# Mutations in a nanobody against a pyruvate/ketoisovalerate oxidoreductase domain protein

The target was a bacterial pyruvate/ketoisovalerate oxidoreductase catalytic domain-containing protein.

Target sequence: MDTGKHGKRVSRRKDKMTERIIVAGEGGQGIMLLGKVLAEAGMLGGKYVTWLPAYGAEVRGGTAHCMVTLSDSPIGSPYIEKADTAIILNSPSFGKFKNRVKQNGVFFVNSSLVEPKQLKGFRMFWHPFTSIAVETGNIKVANMVAIGCLLAFKEVVTKKSVLAVIQNHTPADRPQIGEVNRRALEEGMKLA

Starting nanobody (VHH), numbered sequentially along the chain: QVQLVESGGGLVQAGGSLRLSCAASGYTSDIKVMGWFRQAPGKEREGVAAMLSKNGYALYADSVKGRFTISRDKGKNTVYLQMDSLKPEDTATYYCAATENLTSASATRHWGQGTQVTVSS

Predicted structure:
Amino acid sequence: MDTGKHGKRVSRRKDKMTERIIVAGEGGQGIMLLGKVLAEAGMLGGKYVTWLPAYGAEVRGGTAHCMVTLSDSPIGSPYIEKADTAIILNSPSFGKFKNRVKQNGVFFVNSSLVEPKQLKGFRMFWHPFTSIAVETGNIKVANMVAIGCLLAFKEVVTKKSVLAVIQNHTPADRPQIGEVNRRALEEGMKLA
Amino acid sequence: QVQLVESGGGLVQAGGSLRLSCAASGYTSDIKVMGWFRQAPGKEREGVAAMLSKNGYALYADSVKGRFTISRDKGKNTVYLQMDSLKPEDTATYYCAATENLTSASATRHWGQGTQVTVSS
Repeated sequence: MDTGKHGKRVSRRKDKMTERIIVAGEGGQGIMLLGKVLAEAGMLGGKYVTWLPAYGAEVRGGTAHCMVTLSDSPIGSPYIEKADTAIILNSPSFGKFKNRVKQNGVFFVNSSLVEPKQLKGFRMFWHPFTSIAVETGNIKVANMVAIGCLLAFKEVVTKKSVLAVIQNHTPADRPQIGEVNRRALEEGMKLA
Repeated sequence: QVQLVESGGGLVQAGGSLRLSCAASGYTSDIKVMGWFRQAPGKEREGVAAMLSKNGYALYADSVKGRFTISRDKGKNTVYLQMDSLKPEDTATYYCAATENLTSASATRHWGQGTQVTVSS
């Protein structure tokens, strides 16, 4: 009897994947970087990718979002009307994007800033990404905690590719920034 | 506009080595990732090795790890694929690919025409 890994995947190993991701929050939460890290990790892993940044009106709550598509096939449009996955880091963004996820899609929501609630027909992951980032050593790495949680649930890109991209964005004279982002990613991976 | 030219393919005995080269020309300053894909007859094209242009960090497919090494000529946009301990399963057309920075909604990927690698028993 093999007593190895107990992970369960409903796997169609030869199926091409396409994952449409909306990432939303406020300016200063690293929304654009979150999306860019996923897209660049996808590029490094040989996937077709799009990254479409957008900002909400500053006077109406200061939301920011980006749309990331990762696919084994060419992508026709970077615009996402209904996402497979939404990563939501603040309350205004939850309100704005709760209707932009496909039926049976997945939310990863920052419970540090958003009051948990269940939306019928969706898989919801509520975790205190900001609080975990603070405990990890830097409030600014909540975006990496969220990525880690996503990867533990669904490996849209590999941990190794994400780490390579994090290092690529780390200033050479500030290597501790890369280390705290790595720790945040790993803490996030424990949450799913 | 980016153009990619591969070279170095050929016929080799199992256990042997080949070195592929890919020279990039044109607007190369926006290239974020350079790498190699391969396609065997009747199979999907698959990633083999890739390198981030800025820091040179490399990733490899599990099937080639430890046997293949991607490298580059610093100061030029030429990447190499050193293929050691070749197996018949490595027989494929090898394509160089370059992917631009995400400065628009999508990152443009450029392909070379491919170079054939055939590994005989």

All structures and outcomes here were computational predictions, and none was checked by experiment.

## K32Y, K54S, N55S and E100V

In the starting binder, K32 in CDR1 formed a salt bridge with target E40 and lay against target M43, which E100 in CDR3 only grazed. K54 and N55 in CDR2 both hydrogen-bonded to target N168. Computed binding went down sharply with these four mutations, and no reliable pose emerged. Removing the salt bridge may have contributed, but the effects could not be separated.

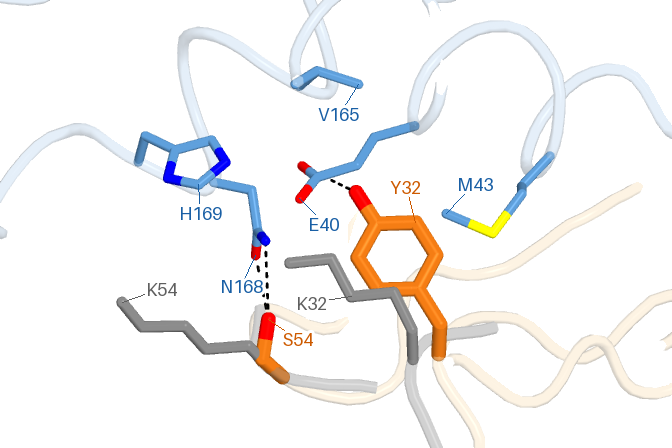
K32Y and K54S near target E40, M43 and N168, with old side chains in gray, new ones in orange and target residues in blue. The close-ups each come from a single predicted structure, whose polar contacts are dashed; the text follows the consensus of the predictions, so the two can differ.

## N55S and L102M

Binder N55 hydrogen-bonded to target N168, while L102 in CDR3 rested on target M43 and W51. This candidate came out far behind the starting design in the prediction. It could not be placed with confidence, so no contacts explained why two fairly conservative mutations cost so much.

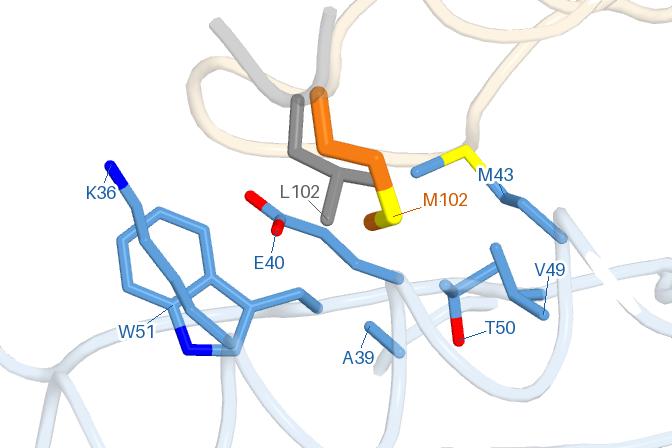
L102M among target residues including E40, M43 and W51.

## A50V and A105L

A50 in CDR2 sat against target L44. A105 in CDR3 touched target P78 and shared a backbone hydrogen bond with target W51. The pair was predicted to be strongly deleterious, leaving the binding mode uncertain. A branched valine may have crowded target L44, although A105L could also have been responsible.

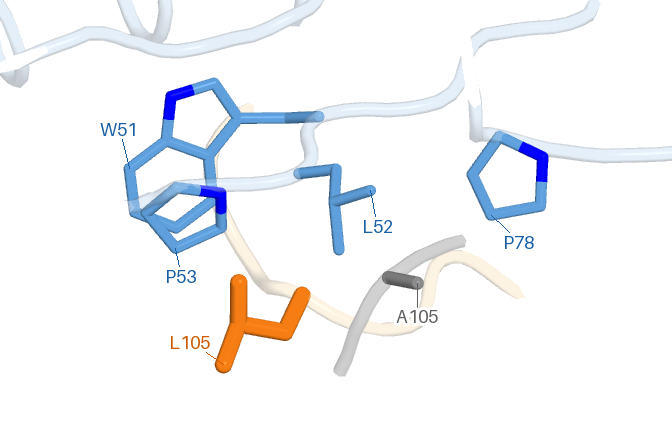
A105L, laid onto the parent's pose, beside target W51, P53 and P78.

## A50Y and L59W

Both CDR2 residues, A50 and L59, contacted target L44, and L59 also reached target K160 and S161. Predicted affinity fell steeply when they became aromatic. No dependable complex was obtained, possibly because two large rings did not fit where the binder lay close against the target helices.

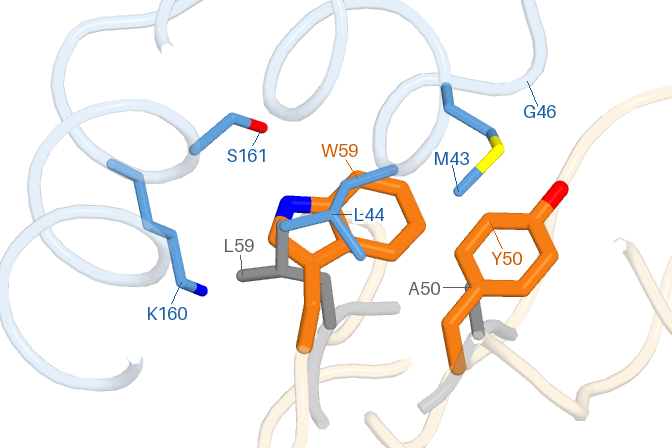
A50Y and L59W near target L44, K160 and S161.

## N55S, Y57F, L59P and L102I

Along CDR2, N55 bonded to target N168, Y57 covered target A164, and L59 met target L44, K160 and S161. Binder L102 touched target M43 and W51. The prediction put this candidate far behind the parent, without a settled pose. Proline lacks a backbone NH and might have disturbed the strand at binder position 59, but it was not tested alone.

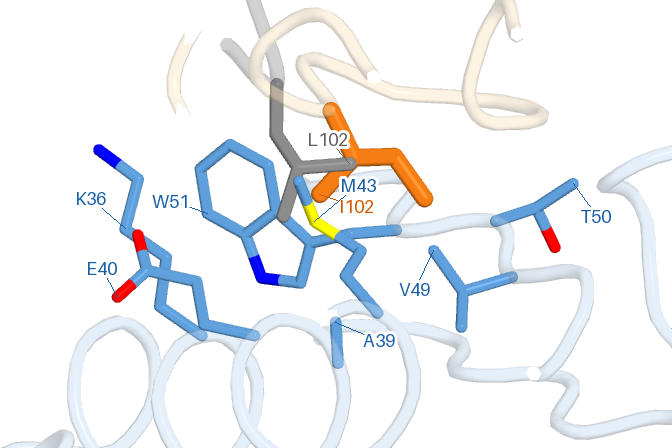
L102I, superimposed on the parent's pose, with target M43, V49 and W51.

## K32R, E100V, L102I and A105I

Binder K32 paired with target E40. In CDR3, E100 skimmed target M43, L102 contacted target M43 and W51, and A105 met target W51 and P78. Together, the mutations were predicted to be highly deleterious. Keeping the charge at 32 and the hydrophobic character at 102 was not enough to give a credible pose, and the cause remained unresolved.

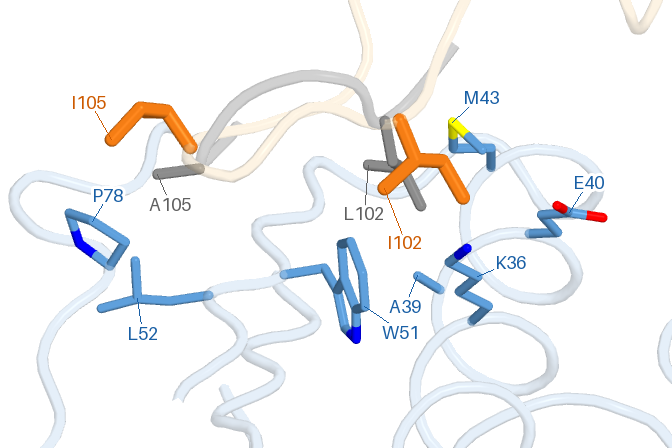
L102I and A105I with target M43, W51 and P78.

## Y57L and S106M

Y57 in CDR2 lay on target A164, and S106 in CDR3 touched target T50. Predicted affinity rose, and this candidate became the parent.

L57 kept the contact with target A164 and added Q167 on the same helix. M106 retained target T50 and extended to I75 and P78 in a target loop. The longer, flexible methionine probably buried nonpolar surface beyond serine's reach, though either mutation could have supplied the gain.

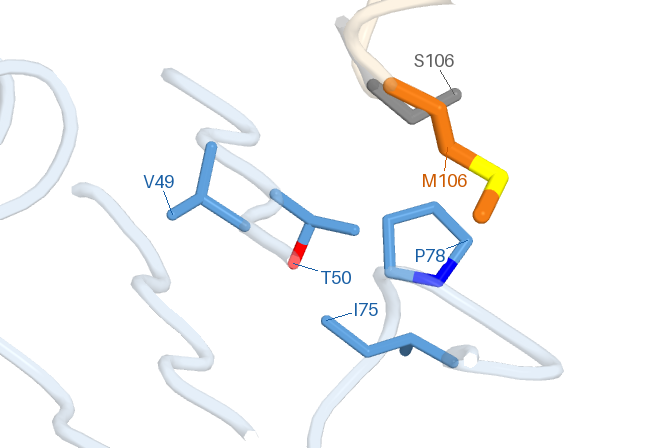
S106M beside target V49, T50, I75 and P78.

## L52Y and S104P

Binder L52 in CDR2 nestled among target L44, A164 and N168, while S104 in CDR3 made only glancing contact with target W51. Relative to the new parent, computed binding dropped a long way. With no trustworthy pose, the loss could not be traced to either mutation or to their combination.

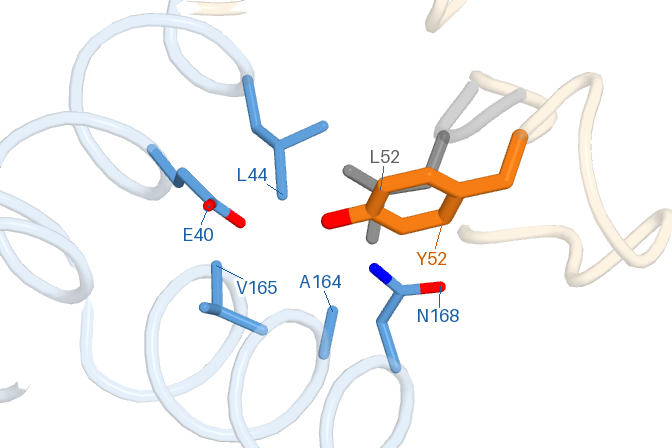
Binder L52Y near target E40, L44, A164 and N168.

## L52Y, A105Y, A107F and T108Y

In the parent, binder L52 contacted target L44, A164 and N168. A105 shared a backbone hydrogen bond with target W51 and touched target L52 and P78. A107 brushed target M43 and V49, and T108 had no consistent partner. The set was predicted to be beneficial, and all four mutations were carried forward.

The binder shifted on the target. Y52 hydrogen-bonded to target E40 while staying against L44 and N168. Y105 lay on target T50 and P78 and bonded to the backbone of G76. F107 met target Y48, and Y108 covered target M43 and G46. Binder S104 took over the backbone bond to target W51, and M106 gained target A39 and M43. Meanwhile, K32 stopped packing against target E40 and M43, and A50 drew away from target L44.

The aromatic side chains plausibly supported a new arrangement with broader CDR3 contact. L52Y had also been in the preceding candidate, so its value may have depended on its companions.

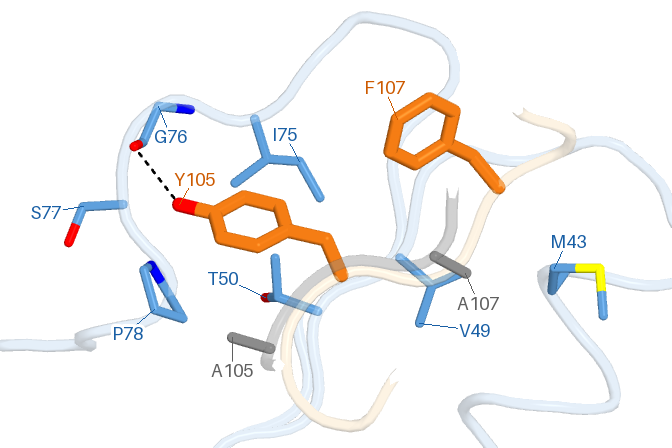
A105Y and A107F, with the old binder laid onto the new pose, near target M43, T50, G76 and P78.

## V33M and S104I

V33 in CDR1 rested on target M43 and L44, and S104 held the backbone bond to target W51. Mutating both brought a large fall in predicted affinity.

M33 touched the same two residues, but I104 lost the hydrogen bond and only skimmed target W51 and P53. Binder Y105 also lost its bond to target G76. The bulky, branched isoleucine may have displaced this stretch of CDR3, at a cost that new contacts elsewhere did not offset.

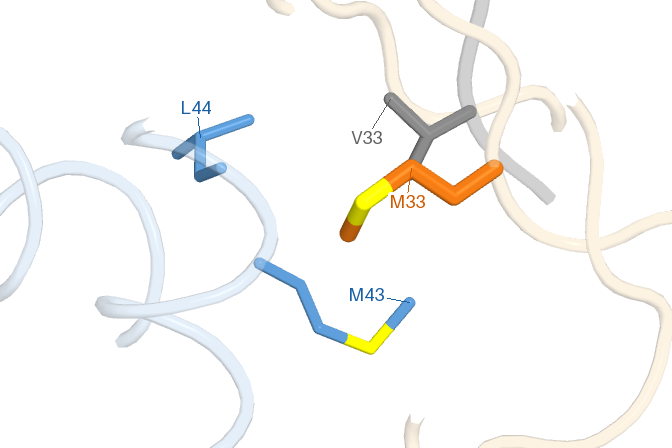
V33M against target M43 and L44.

## Y105S and Y108L

Binder Y105 engaged target T50, G76 and P78, while Y108 lay over target M43 and G46. Without these tyrosines, the candidate came out far behind in the prediction and had no well-defined pose. This suggested that at least one of the rings helped anchor CDR3.

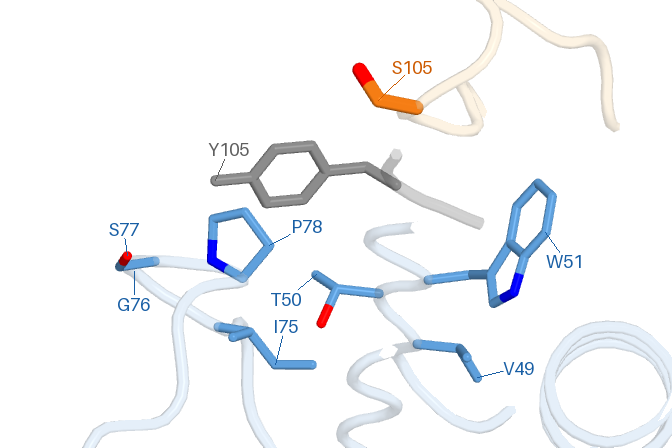
Y105S, overlaid on the parent's pose, near target T50, G76 and P78.

## A50Q and Y108F

By this point binder A50 only grazed target L44, whereas Y108 contacted target M43 and G46. Computed binding went down heavily, and the binder could not be positioned reliably. Glutamine may have been too large, consistent with the valine and tyrosine candidates at position 50, but removing the hydroxyl at 108 could also have mattered.

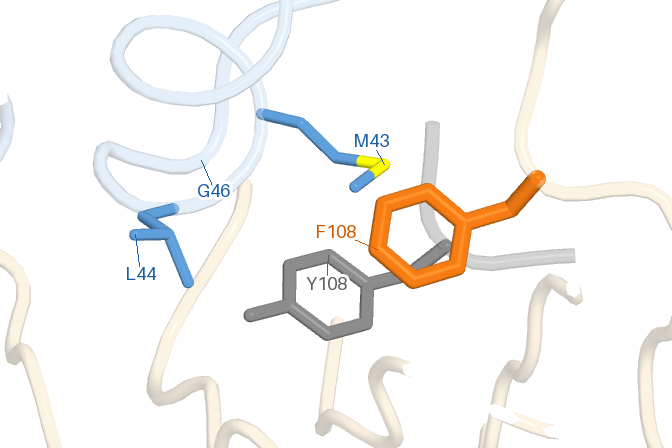
Y108F beside target M43, L44 and G46.

## S104P

S104 in CDR3 bonded to target W51 through its backbone. This single mutation came out ahead in the prediction and was kept.

P104 preserved that bond and added contact with target P78. Binder N101 gained target M43, T103 gained target W51 as M106 left it, and the Y60 backbone bonded to target K160. Proline can still accept a hydrogen bond at its carbonyl, and its ring probably steadied the loop. It had fared poorly alongside L52Y before the pose shifted, so the benefit appeared to depend on context.

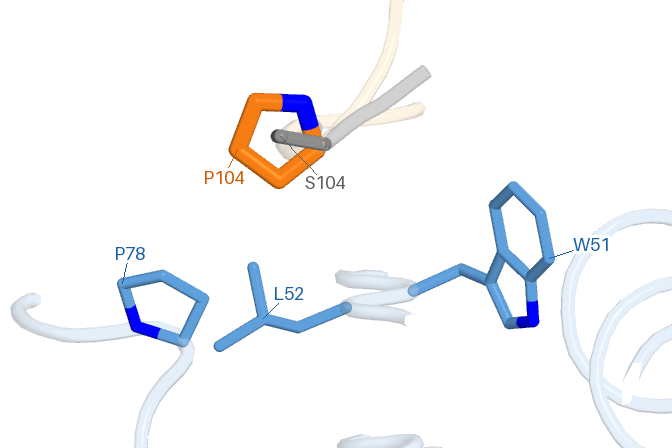
S104P with target W51, L52 and P78.

## M34Y and N55S

M34 in CDR1 made no persistent target contact, and N55 in CDR2 hydrogen-bonded to target N168. Computed binding went up, making this candidate the parent.

Y34 also stayed out of contact, while the smaller S55 kept the bond to target N168. Y105 settled against target G76, and Y108 bonded to the backbone of target L44. Binder K54 lost its bond to target N168, and L59 left target L44. An indirect adjustment of the loops was possible, but the contacts did not show which mutation helped. Serine at 55 was evidently tolerated here, despite appearing in three rejected candidates.

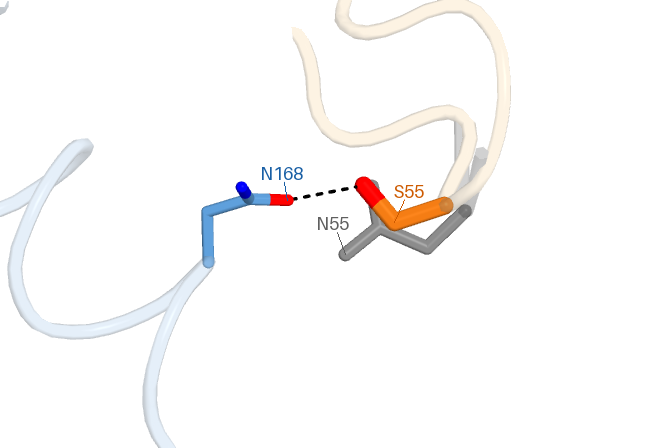
N55S next to target N168.

## S55E and Y108P

Binder S55 bonded to target N168, and Y108 covered target M43 and G46 while bonding to the L44 backbone. These mutations were predicted to be severely deleterious, and no convincing pose remained. Proline would have removed the aromatic surface and constrained CDR3, while glutamate may have been too long for the bond at 55.

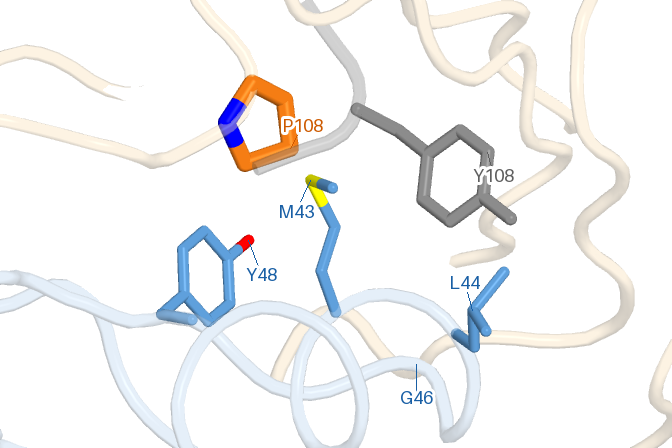
Y108P near target M43, L44, G46 and Y48.

## L57F, N101G, T103H and F107L

L57 in CDR2 lay along target A164, Q167 and N168. In CDR3, N101, T103 and F107 touched target M43, W51 and Y48, respectively. Predicted affinity fell far below that of the parent, which was retained.

F57 lost target N168, and G101 and L107 made only marginal contact with target M43. H103 kept target W51 and added P53, but Y108 lost target G46 and its bond to L44. Giving up the aromatic contact with target Y48 and loosening the neighboring CDR3 contacts probably outweighed the gains.

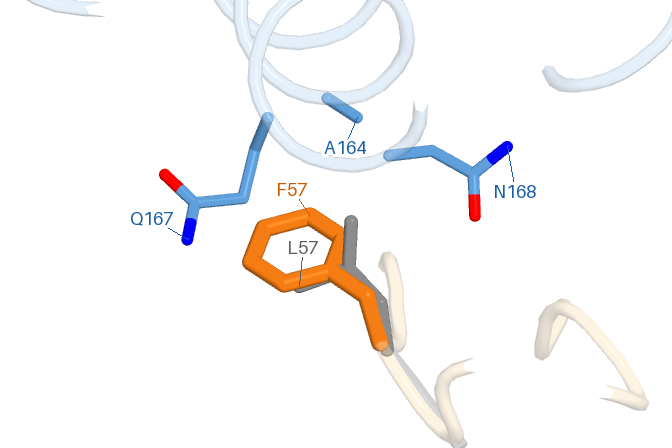
L57F against target A164, Q167 and N168.

## The final design: M34Y, L52Y, N55S, Y57L, S104P, A105Y, S106M, A107F and T108Y

The best design overall was the candidate that added M34Y and N55S. It carried nine mutations, had a confidently modelled interface and came out far ahead of the starting nanobody in the prediction.

Final sequence: QVQLVESGGGLVQAGGSLRLSCAASGYTSDIKVYGWFRQAPGKEREGVAAMYSKSGLALYADSVKGRFTISRDKGKNTVYLQMDSLKPEDTATYYCAATENLTPYMFYRHWGQGTQVTVSS

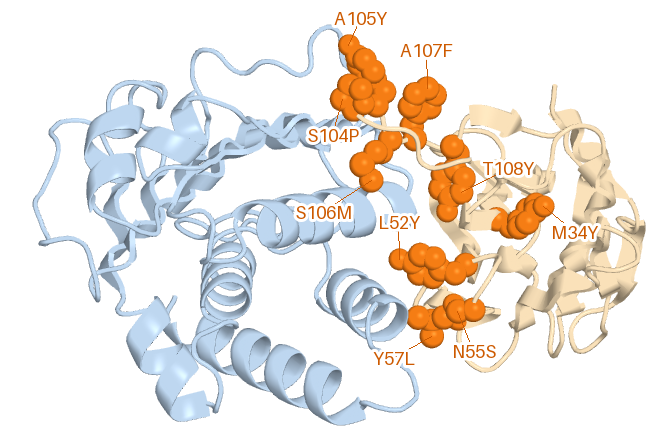
The final complex, with the target in pale blue, the binder in pale orange and side chains that differ from the start as orange spheres.

The predictions favored a CDR3 that combined backbone hydrogen bonds to a target strand with large hydrophobic side chains. Binder P104 paired with target W51, and M106 paired with target V49 while resting on A39, E40 and M43. Aromatic residues suited the adjoining positions: Y105 at target T50 and G76, F107 at target Y48, and Y108 at target M43, L44 and G46.

Against the target helices, they favored moderately sized aliphatic residues, with binder V33 on target M43 and L44, L57 near target A164, and L59 on target K160 and S161. Polar partners completed this face: Y52 for target E40, a small hydrogen-bonding residue at 55 for target N168, and framework D62 in a salt bridge with target K160.

The predictions disfavored candidates that enlarged binder A50, replaced L59 or L102, put isoleucine at 104, or removed the rings at 105, 107 or 108. Only S104P was tested alone, so the other preferences were inferred from combinations and might change with the pose.